Designing a nanobody against a gammaproteobacterial tyrosine phosphatase domain protein

This site mixes greasy and charged chemistry: a helix and a neighbouring strand present hydrophobic side chains among polar ones, with an acidic loop nearby. A binder must cover the former without stranding charges away from water. The target is a tyrosine specific protein phosphatases domain-containing protein from Gammaproteobacteria, possibly just one domain of it.

Target sequence: MKKPIKCCYWVVPGKVLAGEHPVGVGKLASSENLDALKEAAVTTFIDLTGEPEGLASYASLLDGQAYHRFSITNIATPRSPDITTAILDLIDQQATKEGVVYIHCRGGVGRTGTIIGCWLTRQGFKGANALLQLNKLWLQNPKSAESESPETKQQKDYILSWKENFDESSAIKWVSPSLSFIE

Starting nanobody: QVQLVESGGGSVQAGGSLRLSCAASGSTSSIDIMGWFRQAPGKEREGVAALYTSINLTYYADSVKGRFTVSLDNAKNTVYLQMNSLKPEDTALYYCAAADGYISRRLRPESYAYWGQGTQVTVSA

Predicted complex (target, then binder):
């Protein structure tokens, strides 16, 4: 599957895309990546950044796409497992035949990786296998040459210990991503 | 501090439709999730549907999926339950409930802090 922007990766081809902030920061800020994401038919944007980070909300630049912010402190984990569960449920409910989800933080490495790792656990990748699958998908992103995803031990441990109560889950079980995505 | 008032209950033949309303008043700015519950005679109260008030997330019991739709009117602080293709098994006293924050057990009564008085729905065969 072709990537709509450079620093991203398909979690589920054509349904769930993860990456960096679509506008960026500083003098390199641009709408080009946001426009490319719209052209790739992204319908829902999930923003894991917080207002103190100084990244301007791009929600006013959207034309009919949904925008949801779930602020997670940089280099940290969600404050409550209920926040994580809500994010995972939102991914599953919005990633439909007609819907494409883009989930991001500032760099798409730490916080985004933490959430994707928990999502993979929901799909049946247990413990370390969730981290292994995440980093296989992460190889699509050129930033993988410089770091693993997620960034910190705390974030990795969050994925390793992630557990859910299935009796109230609205989760959709996807066909597991191929472990041989580089071929 | 939060008051919930249900309305729209009544009697209908099987296959019919009803729309329930739940108007919230008082300290409503703290409400993050609203839910619908029901209790038939001799049965435990069970979750029917729930939604977060500020994000596009909804939850449904398996027994009502595809038939019931929960929605929100932010301007009126009112949550609706559209009930279509009603069955005699849907006969119950329907309650509105609310809670603050994100919760993990959205269709469990013990997760909710505020409750309405209930509105009766009766579905004839």

All structures here are computed, and every verdict on binding is a prediction drawn from a modelled interface, not a measurement. Numbering runs sequentially along each chain, without an antibody scheme.

The target's helix spans Asp82 to Gln93 at this site, its strand Tyr67 to Phe70, and the loop includes Asp167 and Glu168. The nanobody approaches with its CDR2 and CDR3 loops. Every swap is in the binder, and each trial is built on and compared with the reference, the best design so far.

Trial 1. What do L107E and R108Y do in CDR3? Result: The design ranks far worse, and the start remains the reference. Binder Leu107 lay against target Glu168, and Arg108 formed a salt bridge with Asp167. The variant has no reliable pose. Adding an acid and removing a positive charge beside an acidic loop plausibly causes repulsion.

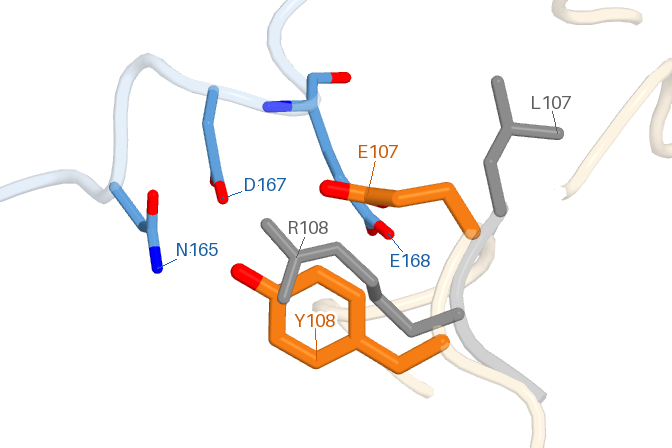
L107E and R108Y laid onto the earlier pose near target Asp167 and Glu168, with old side chains gray, new ones orange and target residues blue. Throughout, dashed lines are the polar contacts of just the one model drawn; the text goes by what most predictions agree on, which may be fewer bonds.

Trial 2. How do S54N and I55H fare in CDR2? Result: The predicted effect is positive, and both swaps enter the reference. Binder Ser54 had no steady contact, while Asn54 grazes target His68. His55 keeps isoleucine's packing against His68 and Phe70 and adds a hydrogen bond to His68. A polar ring seems to suit this partly polar strand, though neither swap is tested alone.

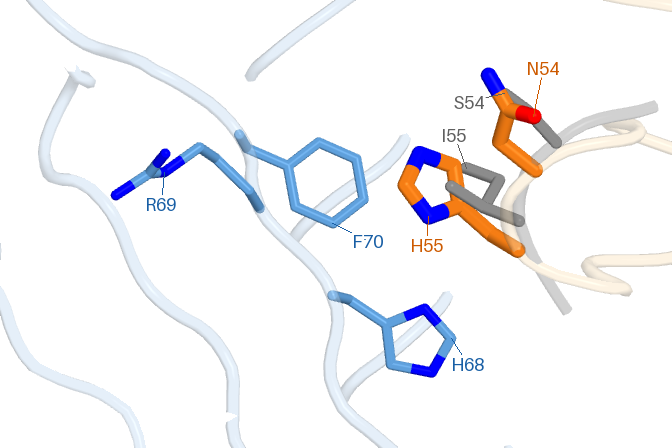
S54N and I55H beside target His68, Arg69 and Phe70.

Trial 3. What follows from D32E in CDR1 with Y102L in CDR3? Result: The pair ranks worse and is dropped. Binder position 32 makes no steady contact either way. Tyr102 covered target Phe70, Asp82, Ile83 and Ala86, but leucine reaches only Asp82 and Ile83. The smaller side chain probably leaves hydrophobic surface uncovered.

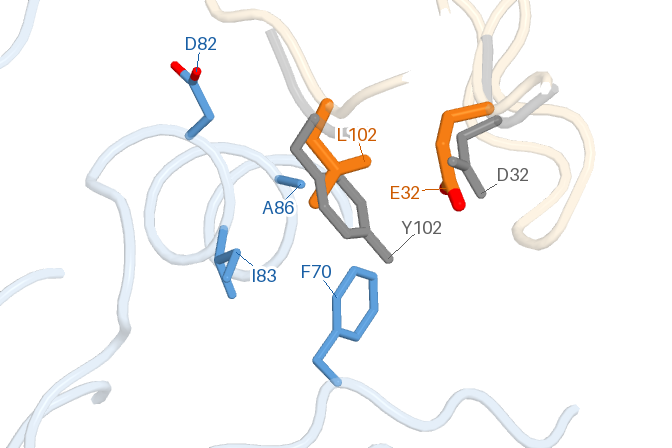
Y102L and D32E, with target Phe70, Asp82, Ile83 and Ala86.

Trial 4. How does CDR2 respond to L57Q and Y59L? Result: The predicted effect is strongly negative, so the reference stands. Binder Leu57 rested on target Ala86, Asp89, Leu90 and Gln93; Tyr59 hydrogen-bonded to Asp89 and lay against it and Ser170. No dependable pose emerges. Glutamine makes a greasy contact polar, while leucine lacks tyrosine's hydroxyl, and either could matter.

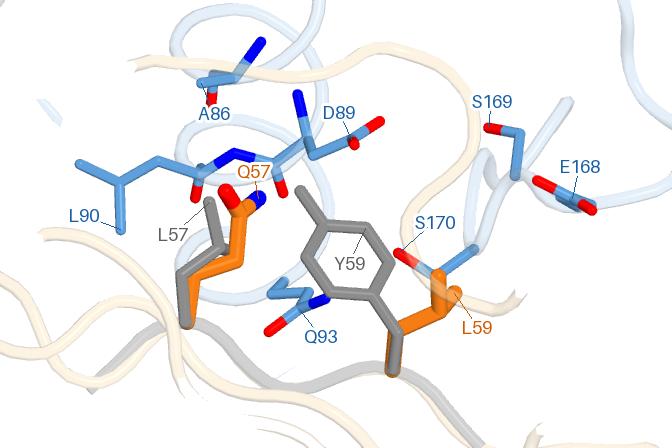
L57Q and Y59L laid onto the earlier pose near target Ala86, Asp89, Leu90 and Gln93.

Trial 5. What about Y52P and Y59V, both in CDR2? Result: This variant ranks far worse and is set aside. Binder Tyr52 only brushed target Ala86, whereas Tyr59 bonded to Asp89. The new pose is uncertain, but valine's side chain cannot supply that hydrogen bond, and proline may distort the loop.

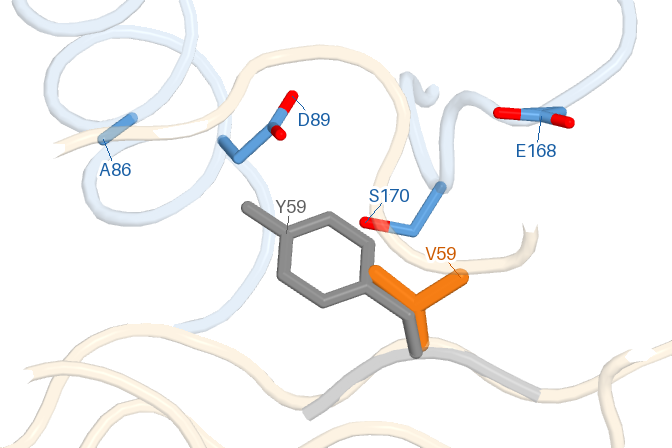
Y59V laid onto the earlier pose near target Ala86, Asp89 and Ser170.

Trial 6. Where do Y52R in CDR2 and Y102H in CDR3 lead? Result: They rank far below the reference and are not kept. The model cannot place the binder with confidence. Histidine is smaller and more polar than Tyr102, so may cover target Phe70 and Ile83 poorly, while arginine brings charge where Tyr52 grazed the nonpolar Ala86.

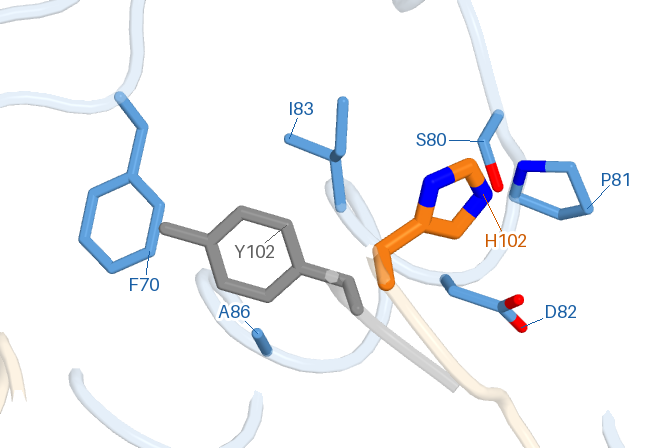
Y102H laid onto the earlier pose near target Phe70, Asp82, Ile83 and Ala86.

Trial 7. What is the effect of T58N and Y59R in CDR2? Result: It is predicted to be strongly negative, leaving the reference unchanged. Binder Thr58 bonded to target Gln93 through its backbone, which asparagine could also do. Arginine might in principle pair with Asp89, yet no trustworthy pose appears. Tyr59's ring shape may matter as well as its hydrogen bond.

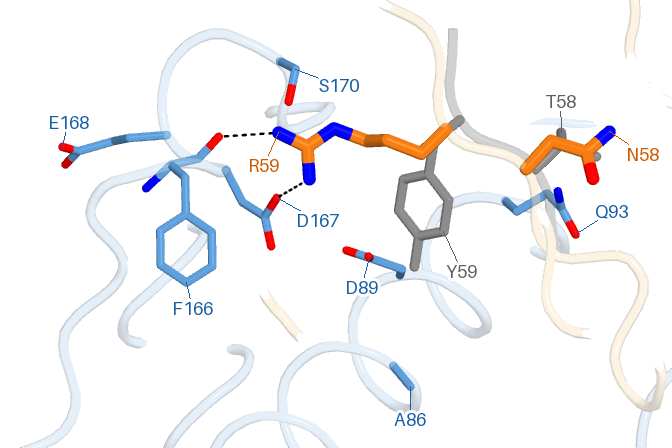
T58N and Y59R near target Asp89, Gln93 and Ser170.

Trial 8. How do I103F and R108Y in CDR3 compare? Result: They rank worse, and neither is retained. Binder Ile103 skimmed target Asp82 and Arg108 paired with Asp167; neither new ring makes steady contact. The pose shifts, also costing Arg105 its salt bridge to Asp167 and Arg106 its backbone bond to Glu168. Losing a positive charge may loosen this whole stretch.

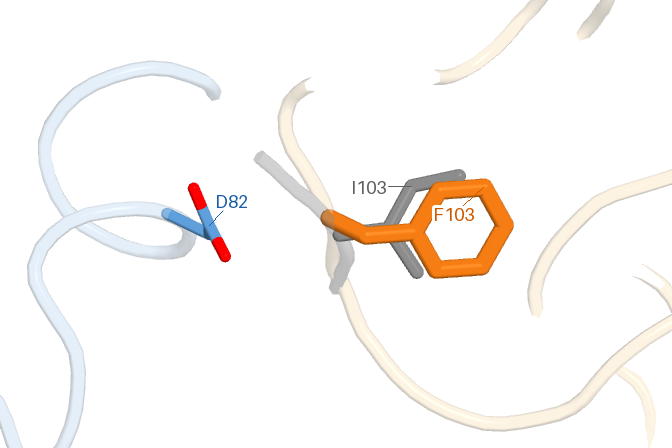
I103F near target Asp82.

Trial 9. What happens with Y52F in CDR2 and S104N in CDR3? Result: The design ranks far worse and is discarded. Binder Tyr52 just touched target Ala86, and Ser104 made glancing contact with Asp82 and Glu168. The variant finds no convincing pose, and such faint contacts do not explain why.

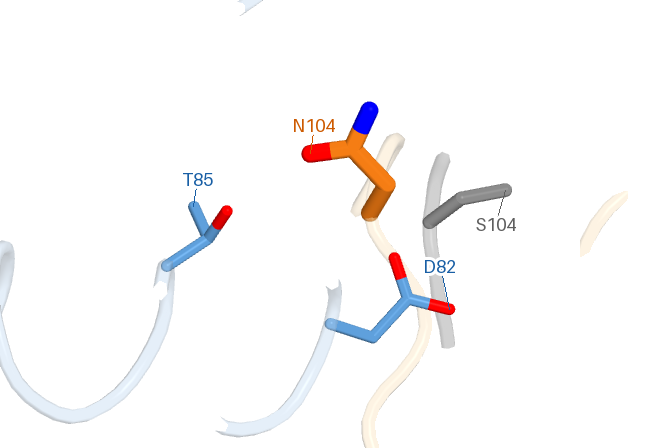
S104N near target Asp82 and Thr85.

Trial 10. How do Y59H in CDR2 and Y102T in CDR3 perform? Result: Their predicted effect is heavily negative, and the reference holds. Binder Tyr59 reached target Asp89, and Tyr102 spanned Phe70 and the helix. With both shortened, the placement is unreliable. Histidine may fall short of Asp89, and threonine offers little surface for packing.

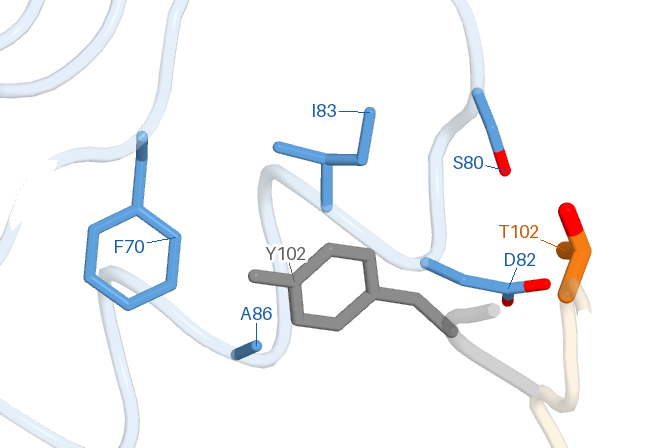
Y102T laid onto the earlier pose near target Phe70, Asp82, Ile83 and Ala86.

Trial 11. What comes of Y52R with L57Y in CDR2? Result: The combination ranks far worse and goes no further. Binder Tyr52 grazed target Ala86, and Leu57 nestled against Ala86 and Leu90. No pose is well supported. Tyrosine may be too bulky at 57, but Y52R also featured in trial 6 and could be responsible.

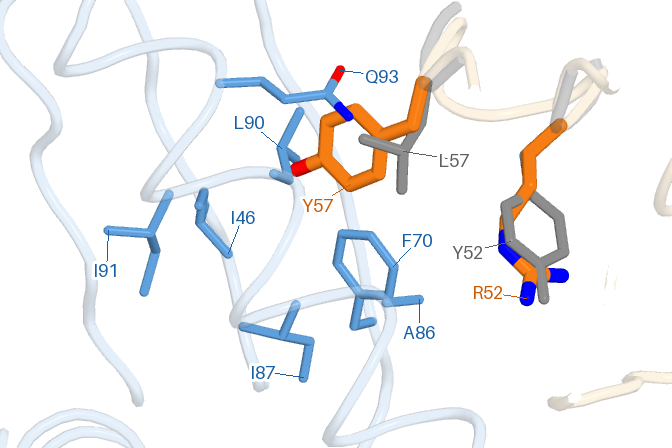
L57Y and Y52R laid onto the earlier pose near target Phe70, Ala86, Leu90 and Gln93.

Trial 12. What do L57M in CDR2 and R105V in CDR3 change? Result: The predicted effect is negative, so both are dropped. Binder Met57 meets the same four helix residues as leucine. Val105, however, exchanges arginine's salt bridge to target Asp167 for a faint touch on Asn165, and Arg106 loses its backbone bond to Glu168. The missing charge is the likelier cause.

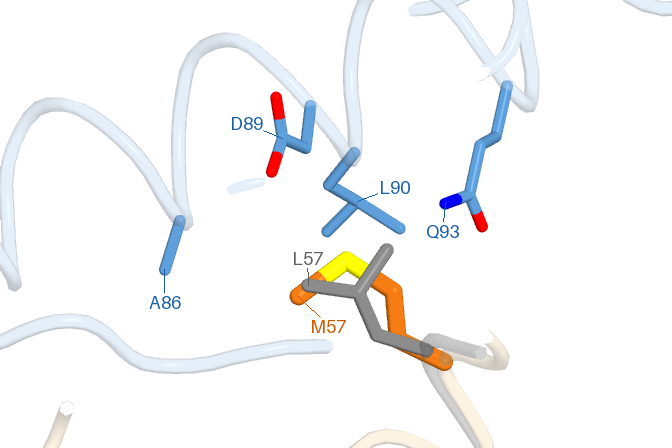
L57M beside target Ala86, Asp89, Leu90 and Gln93.

Trial 13. How does CDR3 take R105G and L107Y? Result: The variant ranks below the reference, which stays. Binder Gly105 merely grazes target Asp82 where arginine paired with Asp167, and Tyr107 lacks even leucine's light contact with Glu168. The pose moves, and Arg106's backbone bond to Glu168 disappears. Again, removing an arginine appears to weaken the modelled hold on the acidic loop.

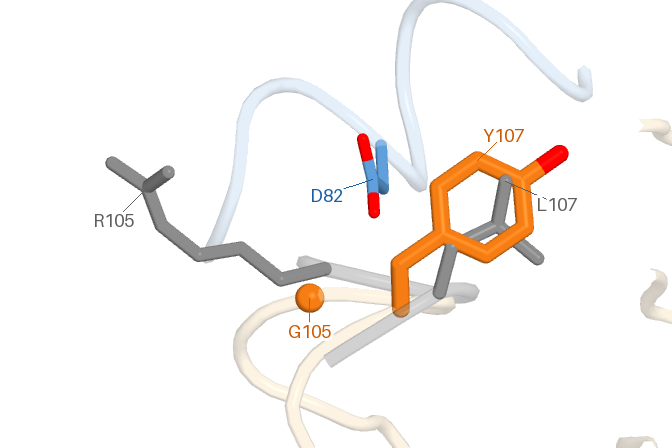
R105G and L107Y near target Asp82, with the old binder laid onto the new pose.

Trial 14. What do Y59Q in CDR2 and Y102I in CDR3 bring? Result: They rank far worse and are not carried forward. Binder Tyr59's bond to target Asp89 and Tyr102's packing on Phe70 give way to an uncertain pose. Glutamine can hydrogen-bond and isoleucine is hydrophobic, but neither has the broad, rigid ring these places seem to favor.

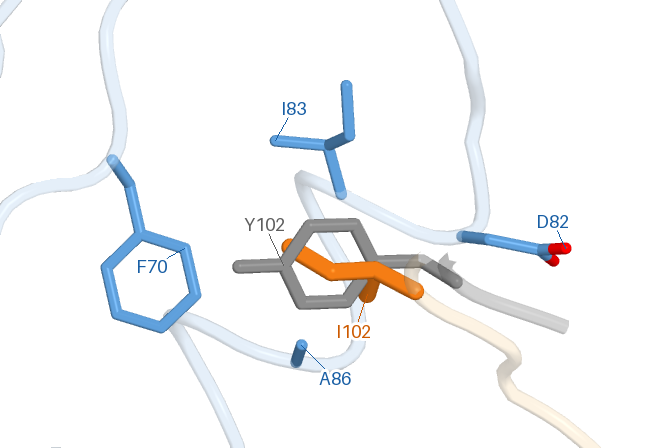
Y102I near target Phe70, Asp82, Ile83 and Ala86.

Trial 15. How do N54Y in CDR2 and S111N in CDR3 turn out? Result: The design ranks better and becomes the reference. Where binder Asn54 only brushed target His68, Tyr54 lies against it and hydrogen-bonds to the backbone of Arg69. Position 111 has no steady contact before or after. Tyrosine's reach toward the strand probably explains the gain, although the swaps are not separated.

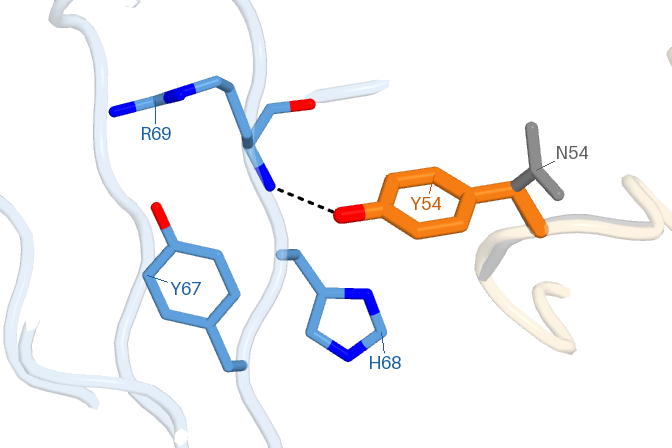
N54Y beside target Tyr67, His68 and Arg69.

Trial 16. What is the outcome of Y102I and R105N in CDR3? Result: The predicted effect is strongly negative, and both are rejected. Binder Ile102 retains target Asp82, Ile83 and Ala86 but misses Phe70. Arg105, only lightly touching Asn165 and Asp167 in this reference, becomes an asparagine with no steady contact. Tyr54 also loses both strand contacts, suggesting that Tyr102 helps seat the binder there.

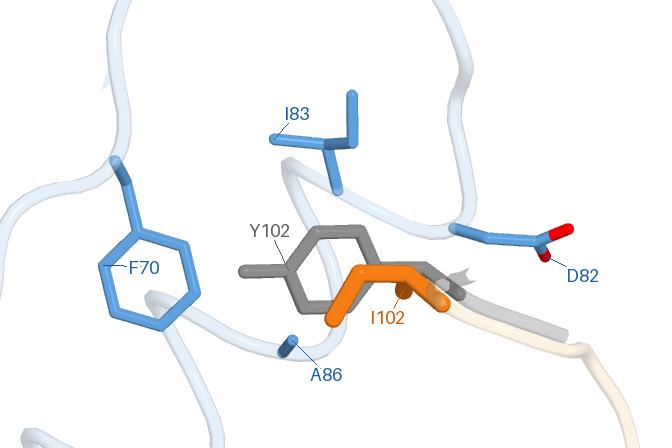
Y102I beside target Phe70, Asp82, Ile83 and Ala86.

Trial 17. What do T58Q in CDR2 and S104R in CDR3 achieve? Result: They rank worse, and the reference is kept. Binder Gln58 preserves the backbone bond to target Gln93. Arg104 replaces serine's backbone bond to Asp82 with a salt bridge. These contacts do not explain the decline, and a new charge pair evidently guarantees no gain.

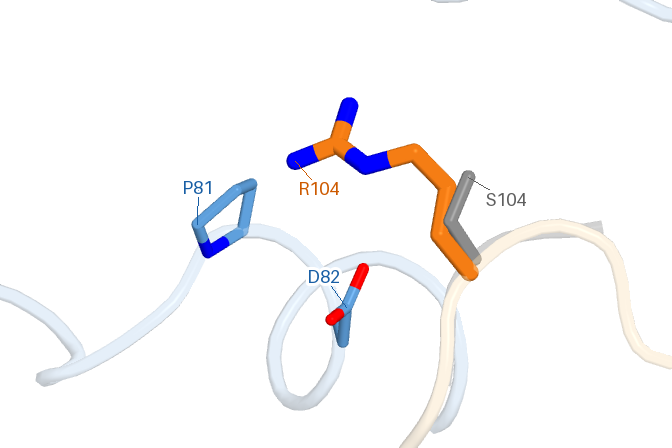
S104R beside target Pro81 and Asp82.

The best design overall comes from trial 15 and differs from the start by S54Y, I55H and S111N. It ranks far better than the start, and its predicted interface is moderately confident.

Final nanobody: QVQLVESGGGSVQAGGSLRLSCAASGSTSSIDIMGWFRQAPGKEREGVAALYTYHNLTYYADSVKGRFTVSLDNAKNTVYLQMNSLKPEDTALYYCAAADGYISRRLRPENYAYWGQGTQVTVSA

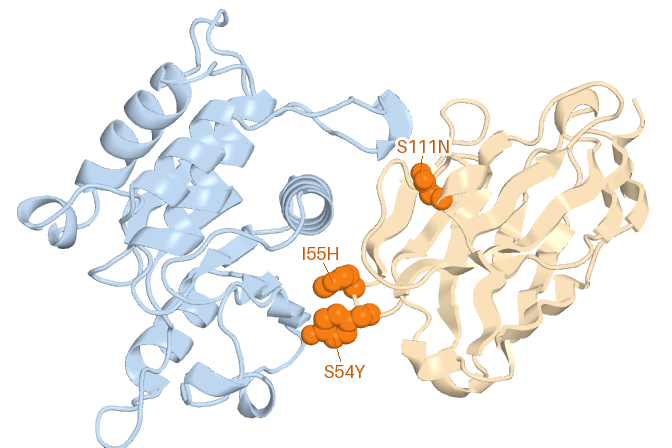
The final complex, with the target pale blue, the binder pale orange and side chains that differ from the start as orange spheres.

What does this target want from a binder? Along its strand, the predictions favor rings that both pack and hydrogen-bond: binder Tyr54 against His68 and the Arg69 backbone, and His55 against His68 and Phe70. On the helix they favor an aliphatic Leu57 over target Ala86 and Leu90, Tyr59 bonding to Asp89, and Tyr102 bridging to Phe70. Binder Arg106 adds a salt bridge to Asp89, while Thr58 and Ser104 bond through their backbones to Gln93 and Asp82.

The predictions argue against replacing binder Tyr52, Tyr59 or Tyr102, placing a polar or bulky residue at 57, or putting an acid near the target's acidic loop. They also favor keeping binder Arg105 and Arg108, although their salt bridges are not steady features of the final model. Because swaps always come in pairs here, each preference remains an inference.